Minibinder design against an Intrasporangium biotin/lipoyl-containing protein

The target is a biotin/lipoyl-containing protein from Intrasporangium.

Target sequence: MPRETLRRTPTARRLPAHVSGGAGAAGASRAADSTDRRVTAPFAGIVVPVVRVGDDVTPGQVVATIEAIKMEAAIMSPWAGTVARLVVAAHQPVEGGDVIAELR

Starting binder: GDDEVEIPFGEGDNPYYRFPGIRYRLDDDDKKNEKKIIRKIIKIAKKQLRNYFPDSPNLEELLSSLRMRIERKKDGGKEYLDFQFSAPDIDLQ

Co-folded model of the target and the binder:
């Protein structure tokens, strides 16, 4: 609880860790590691990429925006890498979990 | 203005593990449901983390250490909750 002693804002809070879905996925090895860094949509909406194939990205860099009726988000890459493929066109509707971009 | 270096989530936080910044537009009906909205956004962020790092040995630690900042904003005559997520300095694979 006391880990919220922030210098800037008291609204920050530690999130609960209880997330497990319980599916015992076979611990399949990531055998095809060359295309496994996939940036995905966080929810259903309309996506607009802001990067191009061949662009270098850093962790936390925005690669697309997404807009739904009540929500919008900046979709960020969690990895450094180079954009190998854009899976979506500008203004394309997607579902949550759909791949937006693949990094190498 | 003064450009001070800020450490928004305490010393040692790692901004490289930022997750989607999510903006939720509040209608009048939503004001009674803010707790439910916050829970929904947290579920989205945690699901995204699991999708990105399904095999990381540090995933449980990351999820338990995830921090969230919520700001109420007005923009263009509409109200929003702006969510930002960050994690402590934890290596992910």
């Amino acid at each position: 609880m006391p880990r919220e002693t922030l210098r800037r804002t008291p609204t920050a809070r530690r999130l609960p860790a209880h997330v497990s879905g319980g599916a015992g996925a076979a611990g399949a090895s990531r055998a095809a590691d060359s295309t496994d860094r996939r940036v995905t949509a966080p929810f259903a909406g309309i996506v607009v990429p802001v990067v191009r194939v061949g662009d270098d990205v850093t962790p936390g860099q925005v690669v697309a925006t997404i807009e739904a009726i009540k929500m919008e988000a900046a979709i960020m890459s969690p990895w450094a890498g180079t954009v190998a493929r854009l899976v979506v066109a500008a203004h394309q509707p997607v579902e949550g979990g759909d791949v937006i971009a693949e990094l190498r | 203005g003064d450009d001070e270096v800020e450490i928004p989530f305490g010393e040692g936080d790692n901004p490289y593990y930022r997750f989607p910044g999510i903006r939720y537009r509040l209608d009048d009906d939503d004001k009674k449901n803010e707790k439910k909205i916050i829970r929904k956004i947290i579920k989205i962020a945690k699901k995204q983390l699991r999708n990105y790092f399904p095999d990381s040995p540090n995933l449980e630690e990351l999820l338990s250490s995830l921090r969230m900042r919520i700001e109420r904003k007005k923009d263009g005559g509409k109200e929003y909750l702006d969510f930002q997520f960050s994690a402590p300095d934890i290596d992910l694979q």

All structures and binding effects described here are computed predictions, not laboratory measurements.

The first candidate carries G21F, I22V, F53H and M68R. Our model suggests that this set greatly hinders recognition of the target, and the binder adopts a different pose. On its first strand, F21 gains a backbone hydrogen bond to target A74 and packs against M76, while V22 meets M71. In a loop, H53 loses the phenylalanine's contact with target P78 and W79. R68 makes no lasting contact. No single cause can be separated out.

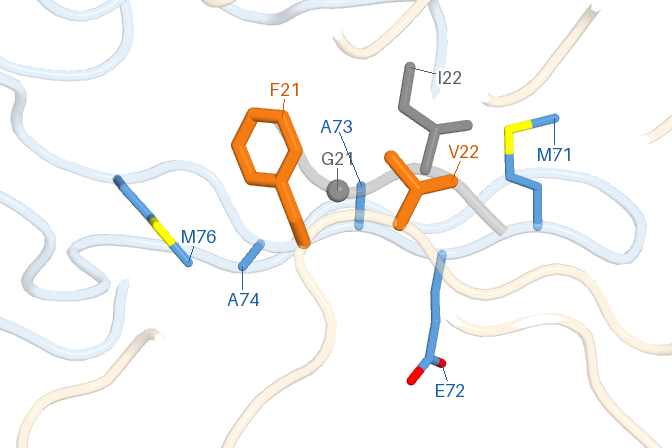
G21F and I22V near target M71, E72, A73, A74 and M76, with old side chains gray, new ones orange and target residues blue. Throughout, dashed lines are the polar contacts of just the one model drawn; the text counts only contacts that most of the models share.

Once R23F, R50F, Y52W and R69Y are in the starting sequence, predicted affinity is much lower. F23 keeps the arginine's contacts with target E72, and positions 50 and 69 stay off the interface. On the first helix, W52 still reaches target P78 and W79 but loses the tyrosine's packing against V39 and its hydrogen bond to the T40 backbone, so the larger ring may fit poorly.

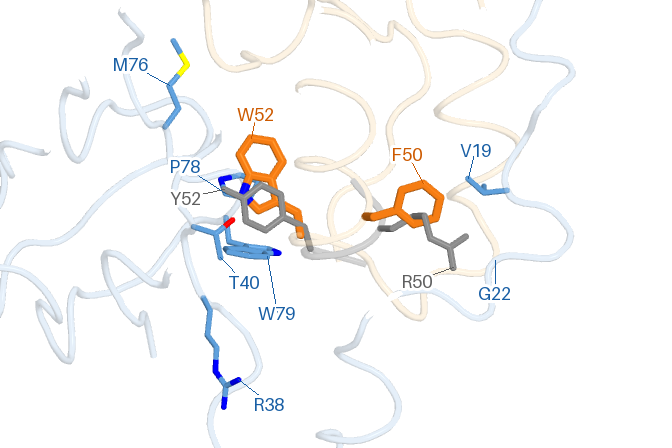
Y52W and R50F, with target R38, T40, M76, P78 and W79.

Evaluating P20F, R23M and R25F, all on the first strand, suggests better binding to the target. Where proline only grazed the surface, F20 rests against target P42 and A73, plausibly burying more nonpolar area. M23 and F25 keep the backbone hydrogen bonds to target E72 and K70, although F25 trades a bond to I69 for packing against K70 and E72. This candidate becomes the reference.

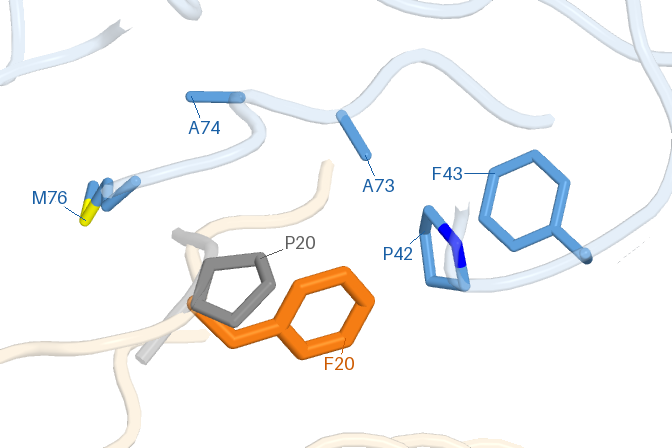
P20F beside target P42, F43, A73, A74 and M76, with the old binder overlaid on the new pose.

Think of F19Y, G21R, I44K and D75E as a large predicted downgrade to binding. Y19 gains contact with target P78, R21 keeps the backbone bond to A74, and E75 is off the interface. The helix residue I44 lay against target P42 and F43, whereas K44 only brushes F43 and M71. Placing a charge at this nonpolar patch is a likely cost.

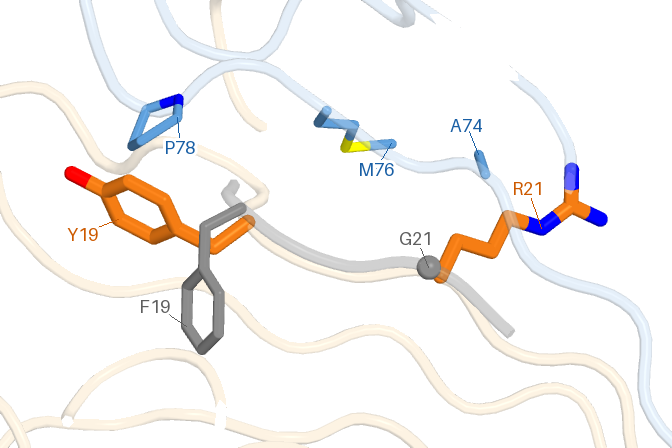
G21R and F19Y, with target A74, M76 and P78.

For the binder in complex with the target, the F20L, G21A, M23R and F25R variant is predicted to enhance affinity. L20 keeps the contact with target P42, and A21 the backbone bond to A74. Both original arginines return, with R25 again bonding to the target's I69 backbone. Binder F19 also gains a backbone hydrogen bond to target M76, so a longer run of strand pairing may explain the gain. This is the new reference.

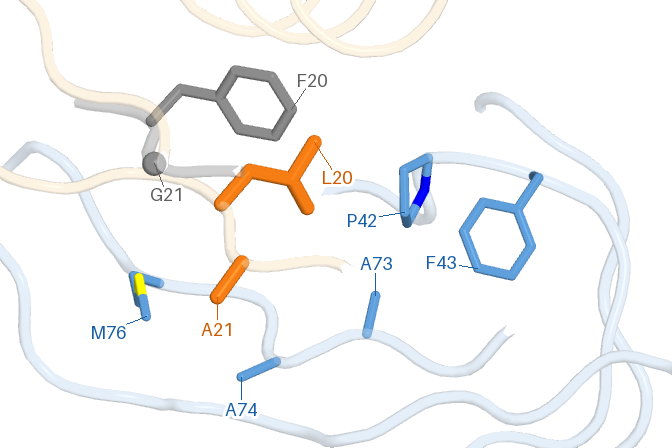
F20L and G21A, with target P42, F43, A73, A74 and M76.

The model suggests that F9Y, L20A and I41T together hinder recognition of the target. Loop position 9 makes no steady contact either way, and T41 in the helix loses a faint one with target M71. A20 appears too short to reach target P42, and the bond between binder F19 and target M76 disappears.

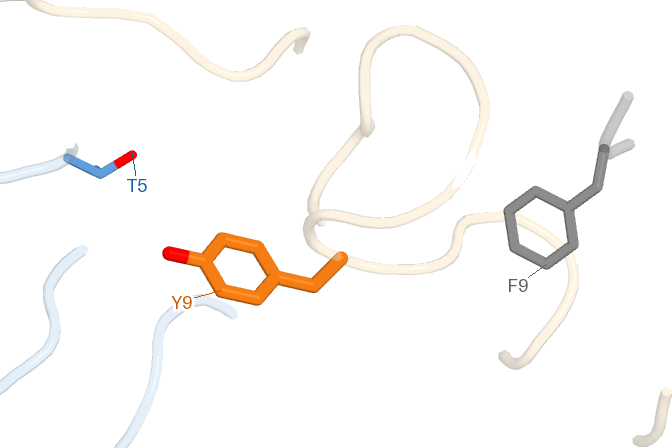
F9Y near target T5, with the old binder overlaid on the new pose.

With F9L, Y24F, F53L and L92S in the sequence, affinity is expected to be about unchanged. On the strand, F24 packs against target K70 and M71 as tyrosine did, so the hydroxyl seems dispensable. L9 and S92 make no steady contact. L53 lets go of target P78 and W79, but binder I90 moves onto P78 and D91 forms a salt bridge with target R37, perhaps compensating. The reference stays.

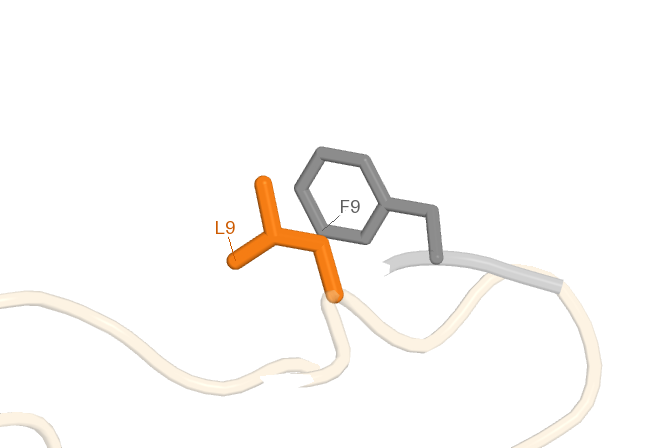
F9L, with the old binder overlaid on the new pose and no target residue close enough to draw.

Assessing E4Y, I7D and R23Y suggests essentially unchanged binding. Loop positions 4 and 7 remain off the target. Y23 keeps the backbone bond to target E72 and adds packing against it, without evident benefit, so the reference is retained.

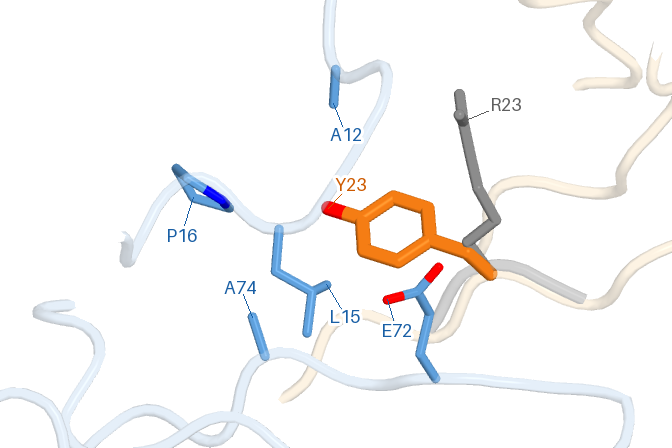
R23Y near target A12, L15, P16, E72 and A74, with the old binder overlaid on the new pose.

P8M, G12Y, I22N and R23N amount to a large downgrade in predicted binding. The loop substitutions at 8 and 12 make little or no contact, and N23 preserves the backbone bond to target E72. I22 packed against target F43 and M71, which N22 merely skims. A polar amide probably suits those nonpolar side chains poorly.

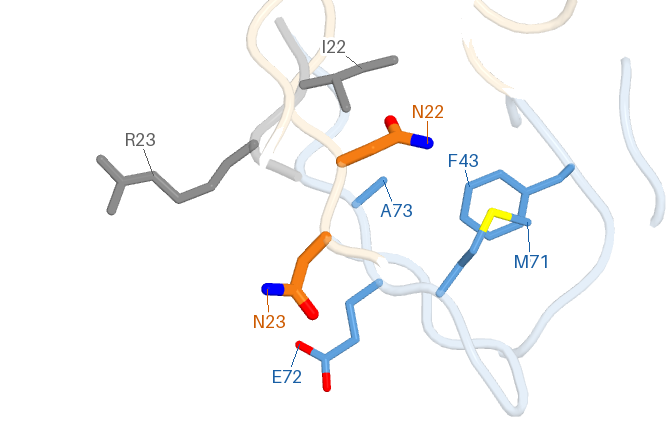
I22N and R23N, with target F43, M71, E72 and A73.

In the modelled complex, the I22L, F53P and M68F variant reduces affinity. L22 keeps target F43 and M71 and adds A73, while F68 stays off the interface. P53 loses target P78 and W79, but so did L53 at no net cost. Leucine's shape or proline's backbone constraint may matter, though the contacts do not settle it.

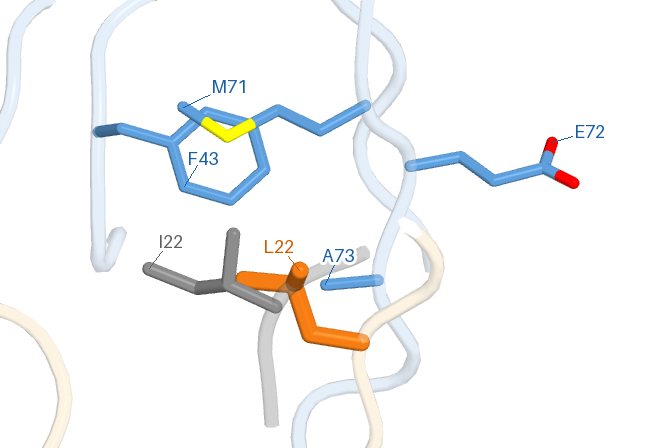
I22L, with target F43, M71, E72 and A73.

Our model suggests that E6R, G10S and R18F have little effect on recognition. Loop positions 6 and 10 stay clear of the target. On the strand, F18 lies against target M76 as arginine did, so this contact does not seem to need a charge. The reference stands.

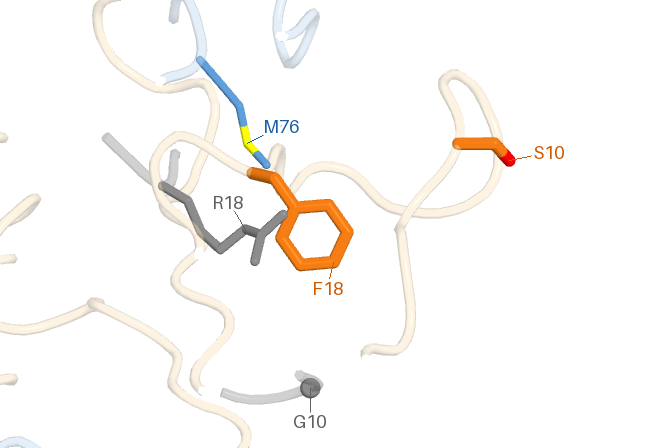
R18F and G10S, with target M76.

Once Y17F, R67A and L92K are introduced, computed affinity is about the same, and they are not kept. The strand residue F17 holds target P78 but loses P59, apparently a minor contact. Position 67 is off the interface, and K92 gives up only a glancing touch of target P78 and W79.

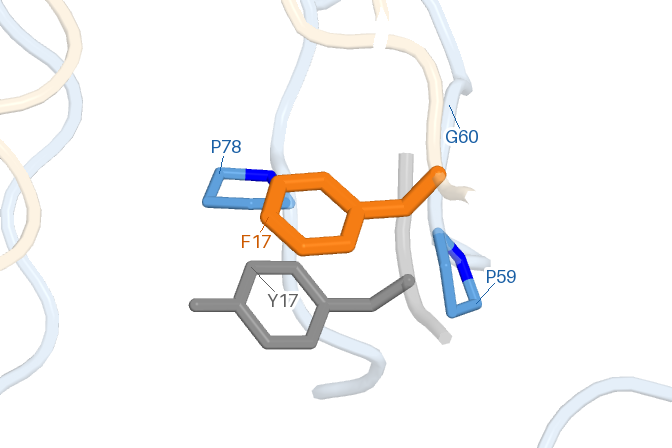
Y17F, with target P59, G60 and P78.

Modelling L20K, D27E and N51D suggests much poorer binding. K20 loses leucine's firm contact with target P42, and binder F19 and Y52 both lose their hydrogen bonds to target M76. In the loop after the strand, E27 touches target K70 without the former salt bridge, while D51 in the helix loses faint contacts with T40 and G97. A charge at the nonpolar position 20 is a plausible cause, but it is not isolated.

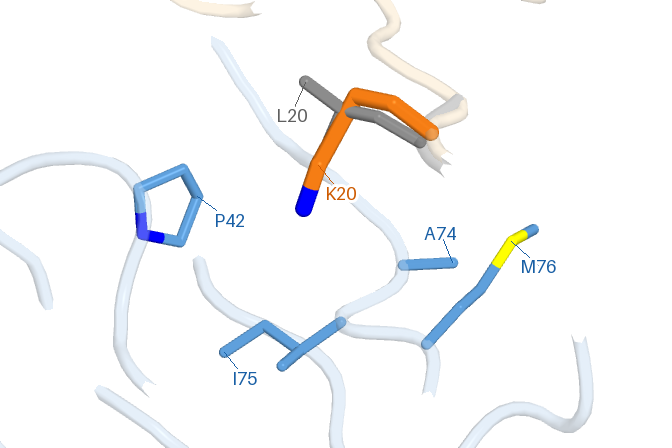
L20K near target P42, A74, I75 and M76, with the old binder overlaid on the new pose.

Think of D27S, I44F and Y52W as a predicted downgrade to binding. S27 replaces the salt bridge to target K70 with a hydrogen bond. F44 keeps target F43 but trades P42 for M71. W52 bonds to target R38 and T40, yet loses V39 and the M76 backbone bond. The larger side chains may sit less well against the target.

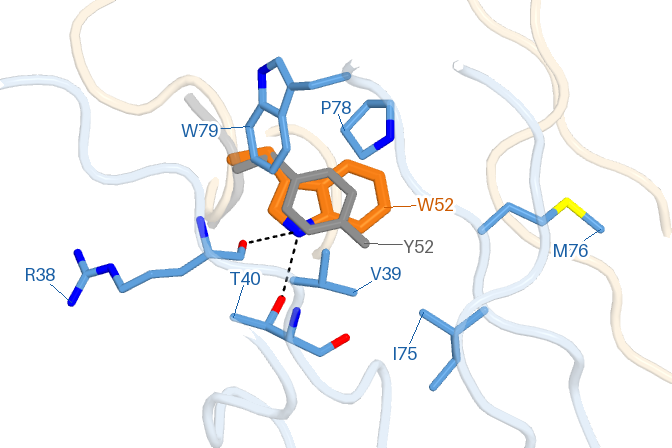
Y52W, with target R38, V39, T40, I75, M76, P78 and W79.

For the bound complex, the I7W, P8F and L92I variant is predicted to be roughly affinity-neutral. Neither new loop aromatic engages the target steadily. I92 packs against target W79 without a clear gain, and the reference is unchanged.

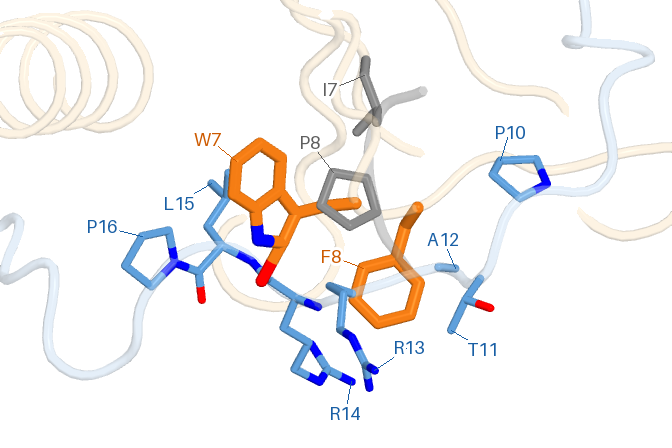
P8F and I7W, with target residues P10 to P16.

The model suggests that E4Q, L20I and D27G leave recognition much as it was. Q4 is off the interface, and I20 covers target P42 and A73, consistent with a need for nonpolar bulk there. G27 loses the salt bridge to target K70, so that bridge appears dispensable in this combination. The reference again stays.

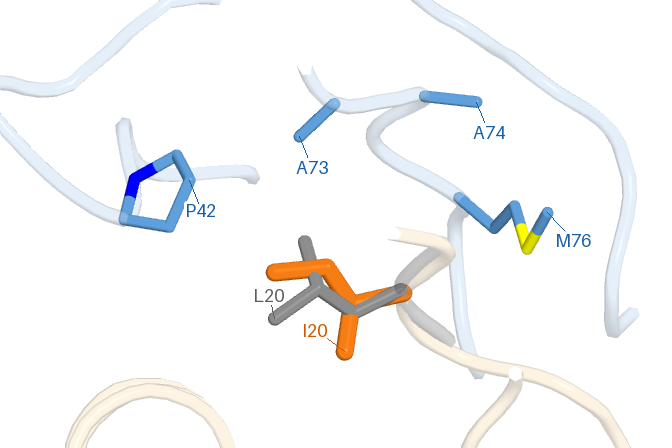
L20I near target P42, A73, A74 and M76, with the old binder overlaid on the new pose.

The best design is the fifth candidate, which differs from the start only by P20L and G21A. It has a confidently modelled interface and is predicted to bind far better than the starting binder.

Final binder: GDDEVEIPFGEGDNPYYRFLAIRYRLDDDDKKNEKKIIRKIIKIAKKQLRNYFPDSPNLEELLSSLRMRIERKKDGGKEYLDFQFSAPDIDLQ

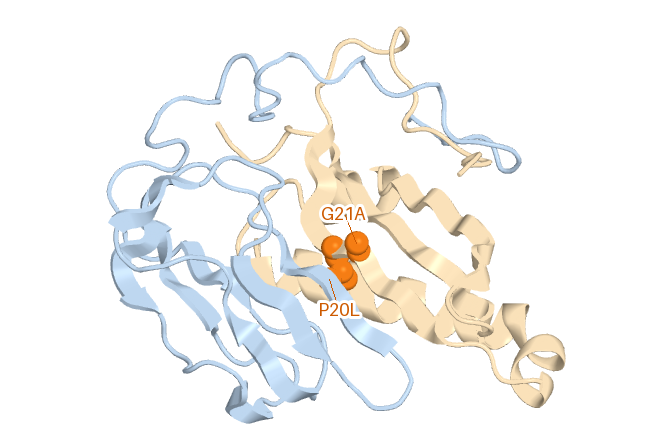
The final complex, with the target pale blue, the binder pale orange and side chains that differ from the start as orange spheres.

The predictions favor a binder strand whose residues 19, 21, 23 and 25 pair through the backbone with target M76, A74, E72 and K70. Alongside this pairing, they favor leucine or isoleucine at binder position 20 against target P42, isoleucine at 22 against F43 and M71, and isoleucine at 44 against P42 and F43. Small alanine suits position 21, an aromatic ring suits 24 against target K70 and M71, and tyrosine suits 52 against V39, P78 and W79. Binder Q48 adds hydrogen bonds to target T40, and D27 and D30 pair with K70, although D27 seems replaceable. Positions 18 and 23 accept aromatic residues as well as arginine.

Since every substitution was tried in a group, the cautions are inferences. The predictions disfavor charged or polar side chains at binder positions 20, 22 and 44, alanine at 20, bulky residues at 21 and tryptophan at 52.